The target is U6 snRNA-associated Sm-like protein LSm3 from Hanseniaspora.

Target sequence: MSNNHTLDKKKNDLVPLDTLRLNLDMPVTVKLRDCRELRGTLQAFDNHCNLVLSDCVETVFKINDETDKIEILESNESEMLVVRGDNVLLLTT

Starting nanobody, numbered sequentially rather than by an antibody scheme: QVQLQESGGGLVQAGGSLRLSCAASGSIISDYHATWYRQAPGKQREWVATMSDEGSPFYASSVEGRFTLSRDNAKNTVYLQMNSLKPEDTAVYYCNLWDDKVSYWGQGTQVTVSS

Predicted structure:
Amino acid sequence: MSNNHTLDKKKNDLVPLDTLRLNLDMPVTVKLRDCRELRGTLQAFDNHCNLVLSDCVETVFKINDETDKIEILESNESEMLVVRGDNVLLLTT
Amino acid sequence: QVQLQESGGGLVQAGGSLRLSCAASGSIISDYHATWYRQAPGKQREWVATMSDEGSPFYASSVEGRFTLSRDNAKNTVYLQMNSLKPEDTAVYYCNLWDDKVSYWGQGTQVTVSS
């Protein structure tokens, strides 16, 4: 293996930065590690995959103990959210 | 009560620089995210830049490389250094201090960039 290109897979434990760049100024859905999902416009990100989202809807989920189904516990609106990269599980469009 | 005072706006020629200040009282500025918005007449309010409560700066693509956020916790103030100003940067600039519970706004400071 040549040392001419360095692909440090350990630096990108989170959502790939190229995916974030392609989705700037577009609606995204962000699944968080703490049973929350955000839908909003991706305004900015940094090299640690911290995100700035605008016009967000946050959905908080719970698991129903009797049915094992995922249910919506609450939904909240925010004009802007700063999302820590280490809490991001998945980003989709 | 939290109060925000913006200052530093004015008239400047294209290519010039201005530094906006957002001084907070009644609260510790580093407990909140700080955002600059701007609004030109007849247009929707536009996000410009955000300093997270942890001190990380974020910029809209239209201003990245020209505008710089900084924060002075001892003066309880956030700054927006605006360099290489263009006529399209002309707007009223608003400071917004916010978290998951509250949102505070200043009254705005006018920036006018002449060509």
């Amino acid at each position: 293996m040549s040392n001419n290109h360095t692909l440090d897979k350990k630096k990108n434990d989170l959502v790939p930065l190229d995916t974030l760049r392609l989705n700037l100024d577009m609606p995204v859905t962000v699944k968080l590690r703490d049973c929350r999902e955000l839908r909003g416009t991706l305004q900015a990100f940094d090299n640690h995959c911290n995100l700035v989202l605008s016009d967000c809807v946050e959905t908080v989920f719970k698991i129903n103990d009797e049915t094992d189904k995922i249910e919506i516990l609450e939904s909240n609106e925010s004009e802007m959210l700063v999302v820590r990269g280490d809490n991001v599980l998945l980003l989709t469009t | 009560q939290v109060q925000l005072q913006e200052s530093g706006g004015g008239l400047v020629q294209a290519g010039g620089s201005l530094r906006l200040s957002c001084a907070a009282s009644g609260s510790i500025i580093s407990d909140y995210h700080a955002t600059w918005y701007r609004q030109a007449p007849g247009k929707q309010r536009e996000w410009v830049a955000t300093m997270s409560d942890e001190g990380s700066p974020f910029y809209a693509s239209s201003v990245e490389g020209r505008f710089t956020l900084s924060r002075d916790n001892a003066k309880n103030t956030v700054y927006l250094q605006m360099n290489s100003l263009k006529p399209e940067d002309t707007a009223v600039y608003y400071c917004n201090l916010w978290d998951d519970k509250v949102s505070y706004w200043g009254q705005g400071t006018q920036v006018t960039v002449s060509s």

Every structure and outcome here comes from computer prediction, and none has been measured in an experiment.

## Variant 1

Problem: What do S52→I and F58→Y, both in the binder's CDR2, do to predicted affinity?

Solution: It decreases sharply. In the parent sequence, S52 grazes target V82, while F58 rests against target A44, F45, D46, N50 and V52. The variant has no reliable docking position, and either mutation could be responsible.

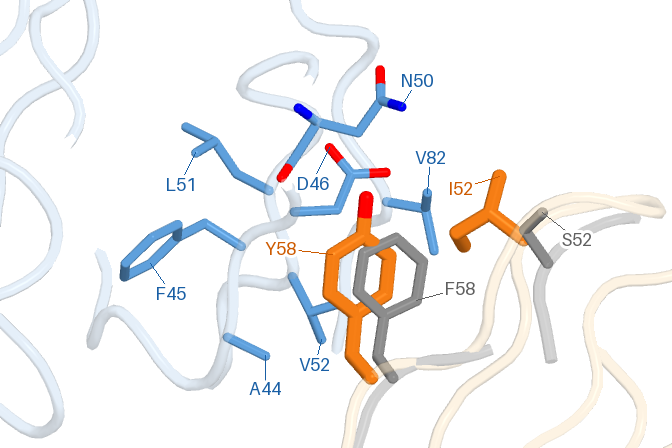
S52→I and F58→Y overlaid on the parent's pose near target A44, D46, V52 and V82, with old side chains gray, new ones orange and target residues blue. Throughout, dashed lines are the polar contacts of just the one model drawn; the description keeps to bonds found in a majority of the models.

## Variant 2

Problem: How does the binder fare with P57→K in CDR2 and W98→S in CDR3?

Solution: It is expected to be a weaker binder. P57 has no steady partner, but W98 lies against target M80, L81 and V82. Serine offers little nonpolar surface, which may be why the model cannot place this variant with confidence, though the lysine could also matter.

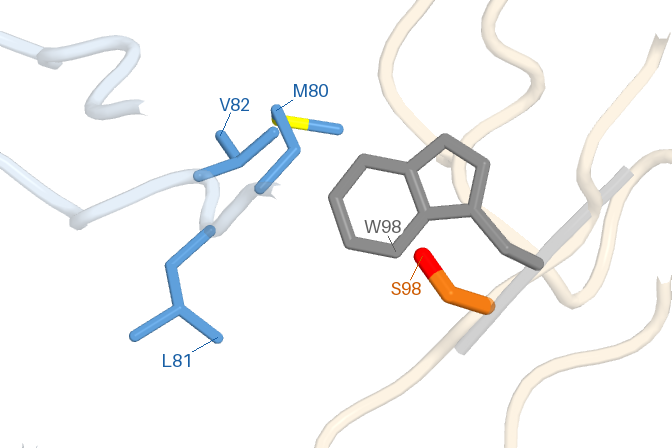
W98→S beside target M80, L81 and V82.

## Variant 3

Problem: What follows from T50→F and F58→I in CDR2?

Solution: Predicted affinity decreases greatly. T50 only brushes target M80 and V82, so a phenyl ring might crowd that spot, while isoleucine removes the flat ring that covers target A44 to D46. No dependable pose emerges to separate these possibilities.

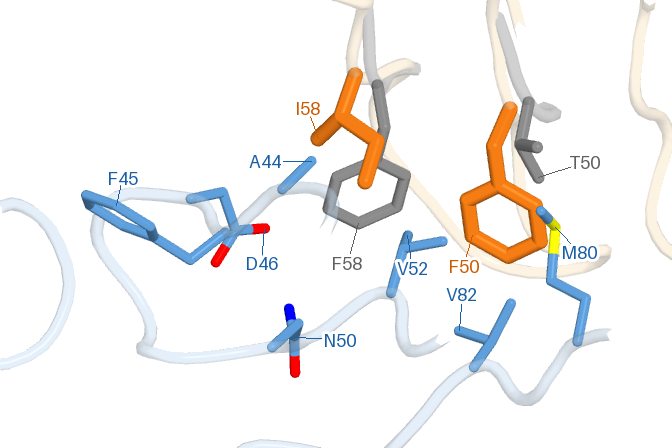
T50→F and F58→I overlaid on the parent's pose near target F45, V52, M80 and V82.

## Variant 4

Problem: Is the binder expected to be stronger or weaker with E54→F and F58→L in CDR2?

Solution: It is expected to be much weaker, and its placement is uncertain. The pair removes both the salt bridge from E54 to target R84 and the aromatic ring at 58, so neither can be singled out.

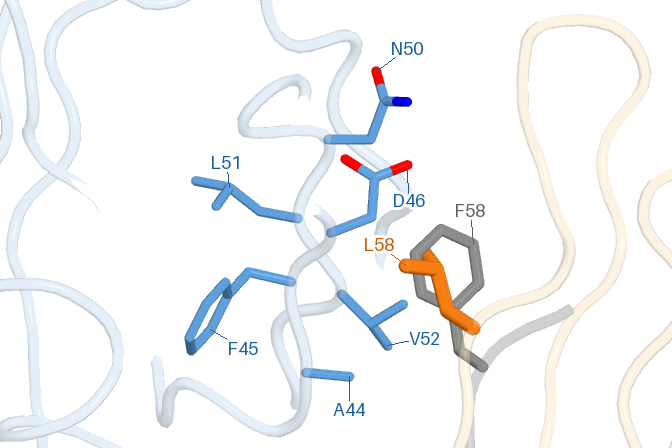
F58→L beside target A44, F45, D46, N50 and V52.

## Variant 5

Problem: What happens with H33→L in CDR1 and S52→F in CDR2?

Solution: A large decrease in affinity is predicted. H33 sits against target V82, and S52 just reaches it. Nonpolar replacements might seem to suit a valine, yet no convincing complex forms, perhaps because phenylalanine needs more room than serine leaves.

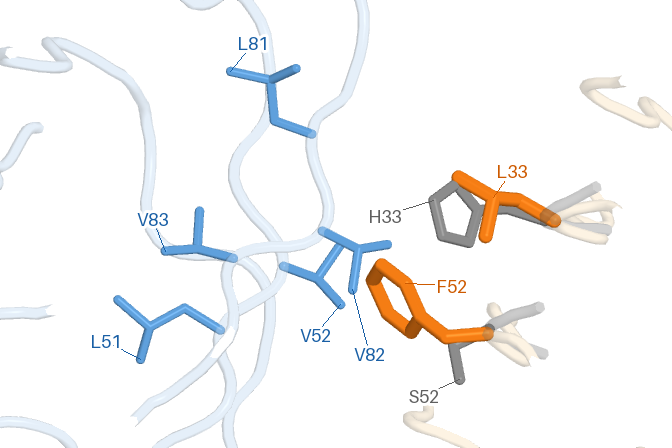
H33→L and S52→F overlaid on the parent's pose near target L81, V82 and V83.

## Variant 6

Problem: How do T50→D and F58→I affect the binder?

Solution: The variant is expected to be a far weaker binder, with no settled pose. Aspartate would put a charge beside nonpolar target M80 and V82, where shedding water is costly. The ring at 58 is also gone, as in variant 3.

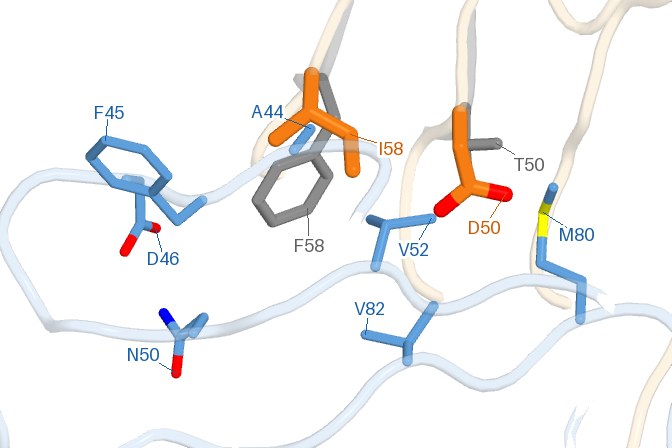
T50→D and F58→I overlaid on the parent's pose near target F45, V52, M80 and V82.

## Variant 7

Problem: What is the effect of E54→K with F58→E?

Solution: Predicted affinity decreases steeply. In the parent's arrangement, lysine would face target R84 in place of a salt bridge, and glutamate would lie near target D46. Like charges at both sites could explain why the model finds no clear docking position.

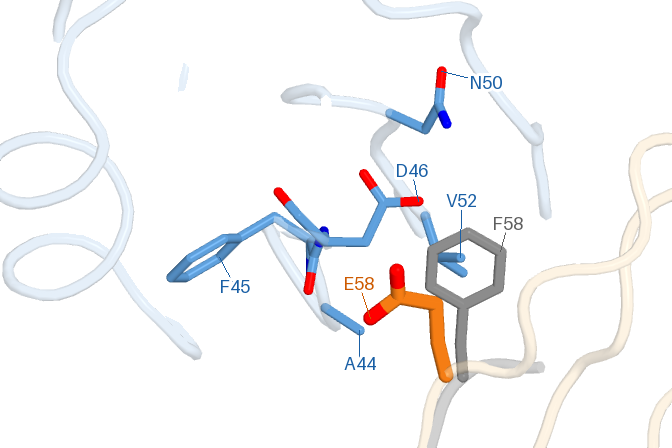
F58→E overlaid on the parent's pose near target A44, D46 and V52.

## Variant 8

Problem: What do T35→Q in CDR1 and F58→H in CDR2 change?

Solution: They give what is expected to be a much weaker binder. Glutamine is longer than T35, which skims target M80, and histidine is smaller and more polar than F58. Either might disturb the fit, and the resulting pose is too uncertain to tell.

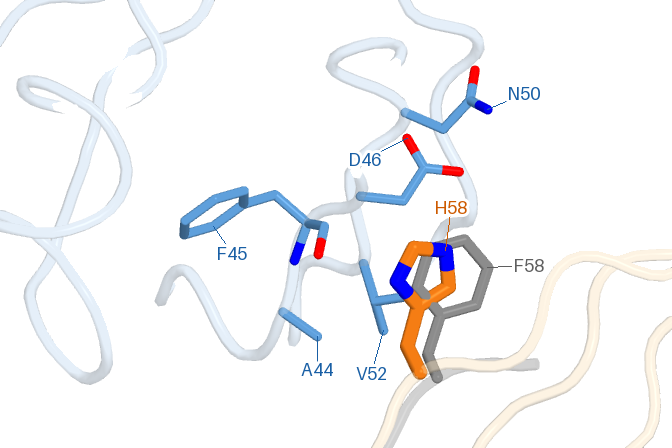
F58→H overlaid on the parent's pose near target A44, F45, D46 and V52.

## Variant 9

Problem: How does predicted affinity respond to T50→I and E54→Y?

Solution: It increases. Where T50 made only glancing contact, I50 settles against target V52. Y54 gives up the salt bridge to target R84 but lies against N50, V82 and R84 and hydrogen-bonds to N50. Binder framework residue W47 also gains a hydrogen bond to target Q43. Fuller packing probably outweighs the lost charge pair, although the two mutations cannot be credited separately. Both enter the parent sequence.

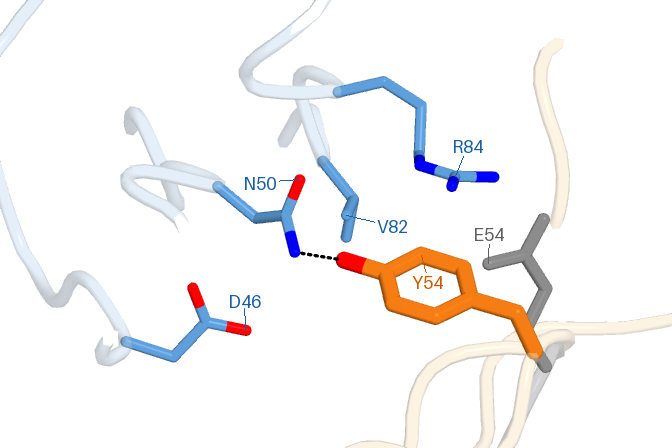
E54→Y beside target D46, N50, V82 and R84.

## Variant 10

Problem: What happens when the new parent sequence takes F58→K and W98→I?

Solution: Affinity is predicted to decrease greatly. Two aromatic contacts go at once, one around target F45 and V52 and the other along target M80 to V82. Lysine could in principle pair with target D46, but no trustworthy pose supports that.

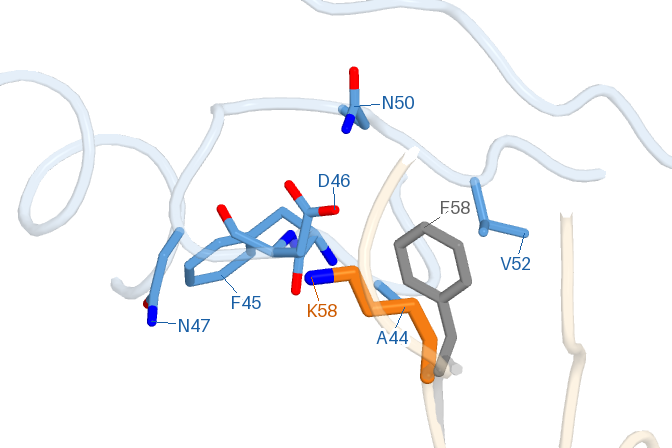
F58→K overlaid on the parent's pose near target F45, D46 and V52.

## Variant 11

Problem: What does F58→Y do on its own?

Solution: The variant is expected to be a stronger binder, and it becomes the parent sequence. The ring stays against target A44, F45, D46 and V52, and Y58 adds a hydrogen bond to D46. That bond plausibly outweighs the losses: position 58 leaves target N50, binder Y54 stops hydrogen-bonding to N50, and binder W47 leaves target A44. The decrease in variant 1 may therefore reflect S52→I or the different parent.

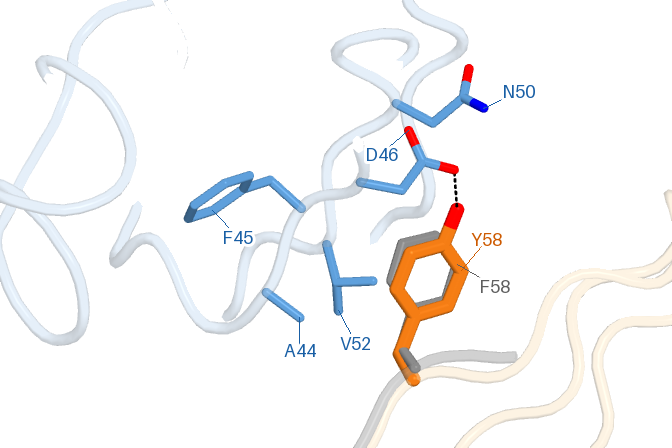
F58→Y beside target A44, F45, D46, N50 and V52.

## Variant 12

Problem: How does the binder fare with S56→R in CDR2 and W98→L in CDR3?

Solution: Predicted affinity decreases sharply. S56 lightly touches target D46, so arginine might have offered a salt bridge, while leucine has less surface than W98 to lay along target M80 to V82. The model cannot dock the variant reliably, leaving the cause open.

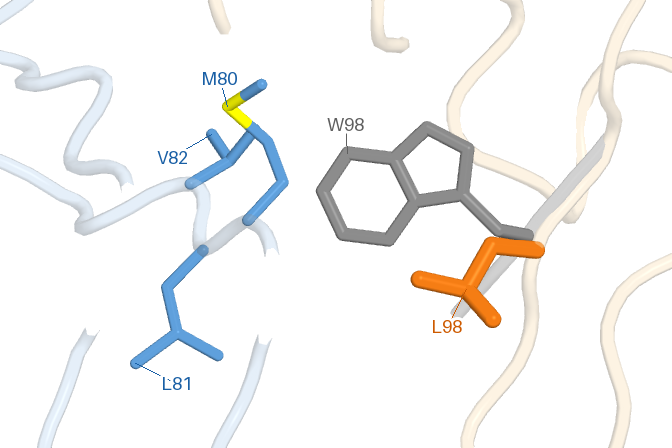
W98→L overlaid on the parent's pose near target M80, L81 and V82.

## Variant 13

Problem: What is the effect of Y54→K alone?

Solution: A far weaker binder is expected, with no well-defined pose. Y54 lies against target N50, V82 and R84. Lysine removes the ring and brings a positive charge toward R84, so lost packing and repulsion are both likely contributors.

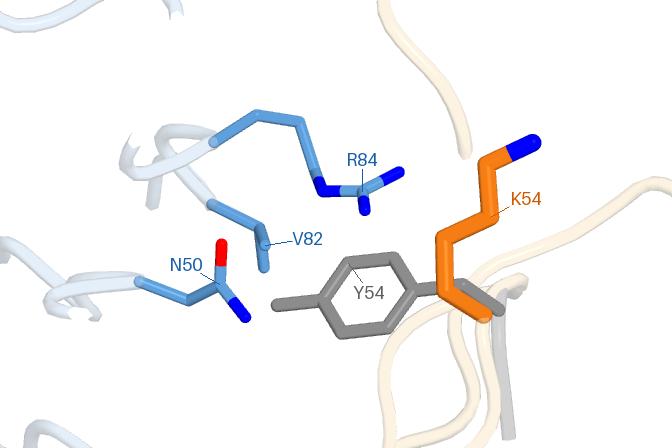
Y54→K overlaid on the parent's pose near target N50, V82 and R84.

## Variant 14

Problem: What follows from I50→Y and S56→D?

Solution: There is a large decrease in predicted affinity, and the docking becomes unreliable. I50 fits against target V52 and M80, where tyrosine may be too bulky, as phenylalanine may have been in variant 3. Aspartate at 56 could also repel target D46.

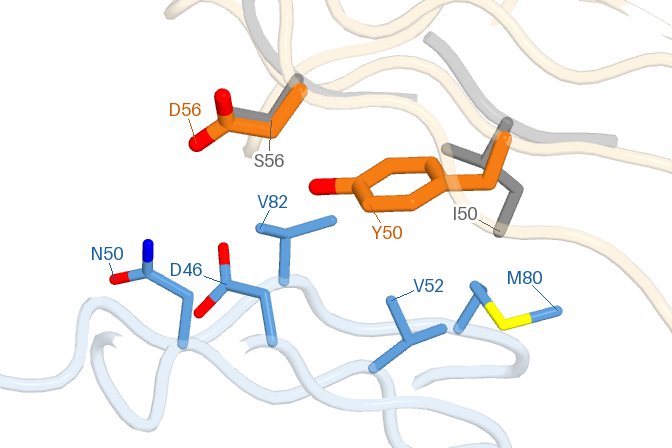
I50→Y and S56→D overlaid on the parent's pose near target D46, V52 and M80.

## Variant 15

Problem: Is the binder expected to be stronger or weaker with Y54→H and Y58→R?

Solution: It is expected to be much weaker, and it docks in a different pose. H54 has no steady partner, whereas Y54 met target N50, V82 and R84. R58 leaves the patch around target D46 and hydrogen-bonds to the backbone of target L89. The tyrosines appear to help hold the parent's orientation.

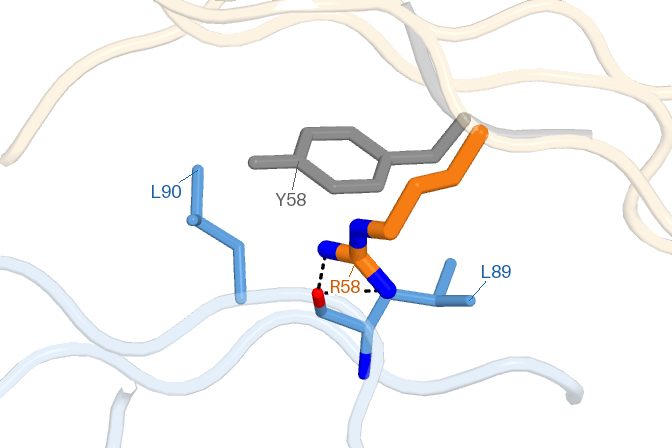
Y58→R near target L89 and L90, with the parent binder overlaid on the new pose.

## Variant 16

Problem: What do I50→N and Y58→R do together?

Solution: Predicted affinity decreases heavily. Both I50 and Y58 touch target V52, and polar replacements would leave this hydrophobic spot poorly covered. That may explain the lack of a credible pose, despite arginine's potential to pair with target D46.

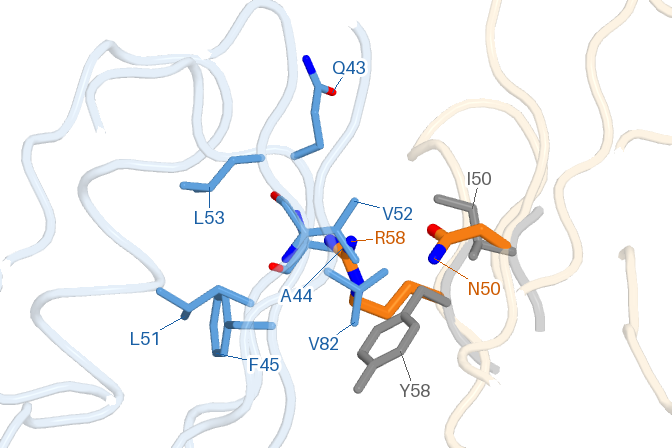
I50→N and Y58→R overlaid on the parent's pose near target A44, F45, V52 and V82.

## Variant 17

Problem: How does Y58→H alone affect the binder?

Solution: This variant is expected to be a much weaker binder, and its position on the target is unresolved. Histidine is aromatic and can hydrogen-bond, but it is probably too small and polar to cover target A44, F45 and V52 while reaching D46 as tyrosine does.

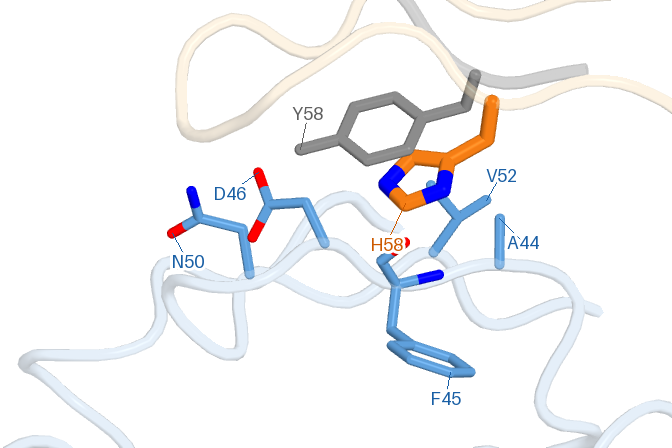
Y58→H overlaid on the parent's pose near target A44, F45, D46 and V52.

## Variant 18

Problem: What happens with W98→A and D100→R in CDR3?

Solution: Predicted affinity increases greatly, and both mutations join the parent sequence. A98 keeps none of the tryptophan's contacts with target M80, L81 and V82. However, D100 had no steady partner, and R100 forms salt bridges with target E58 and E74. It also lies against target R36, whose like charge the glutamates probably offset.

Binder H33 gains contact with target L81 and a hydrogen bond to the M80 backbone, and binder framework residue Y37 regains contact with M80. These contacts may make up for the missing tryptophan, but neither mutation is tested alone.

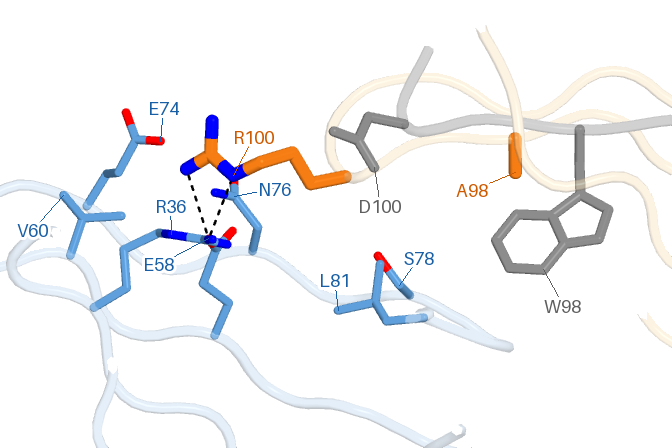
W98→A and D100→R beside target R36, E58, E74 and L81.

## Variant 19

Problem: What does Y54→F do to predicted affinity?

Solution: It stays about the same, and the parent sequence keeps Y54. Phenylalanine meets target N50, V82 and R84 just as tyrosine does, suggesting that the ring matters here and the hydroxyl adds little.

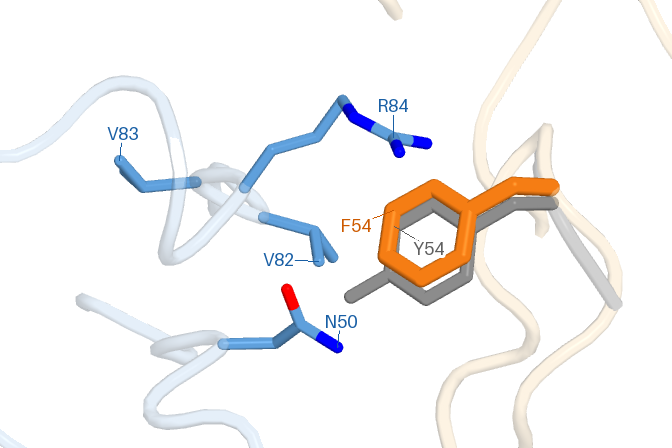
Y54→F beside target N50, V82, V83 and R84.

## What the predictions favor

The best design overall is variant 18, which carries T50→I, E54→Y, F58→Y, W98→A and D100→R. It has a confidently modelled interface and is expected to be a much stronger binder than the starting nanobody.

Final sequence: QVQLQESGGGLVQAGGSLRLSCAASGSIISDYHATWYRQAPGKQREWVAIMSDYGSPYYASSVEGRFTLSRDNAKNTVYLQMNSLKPEDTAVYYCNLADRKVSYWGQGTQVTVSS

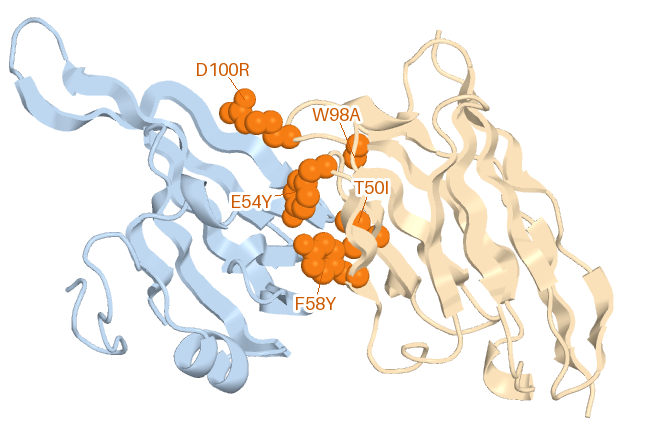
The final complex, with the target pale blue, the binder pale orange and side chains that differ from the start as orange spheres.

The predictions favor two aromatic rings in CDR2. Binder position 58 prefers tyrosine, which covers target A44, F45 and V52 and hydrogen-bonds to D46. Position 54 accepts tyrosine or phenylalanine against target N50, V82 and R84. Nearby, the best design has a medium-sized hydrophobic residue, I50, against target V52, M80 and V82, and a small one, S52, beside V82.

Binder H33, Y37 and W47 line the target stretch from E79 to V82, with W47 also hydrogen-bonding to Q43. Positive side chains suit the target's glutamates: binder R45 pairs with E79, R100 with E58 and E74, and K101 with E74. W98 can be spared, at least when alanine replaces it alongside R100.

The clearest changes to avoid are lysine at 54 and histidine at 58, each unfavorable on its own. On evidence from paired mutations only, the predictions also disfavor non-aromatic residues at 58, aromatic, acidic or amide side chains at 50, and larger side chains at 52.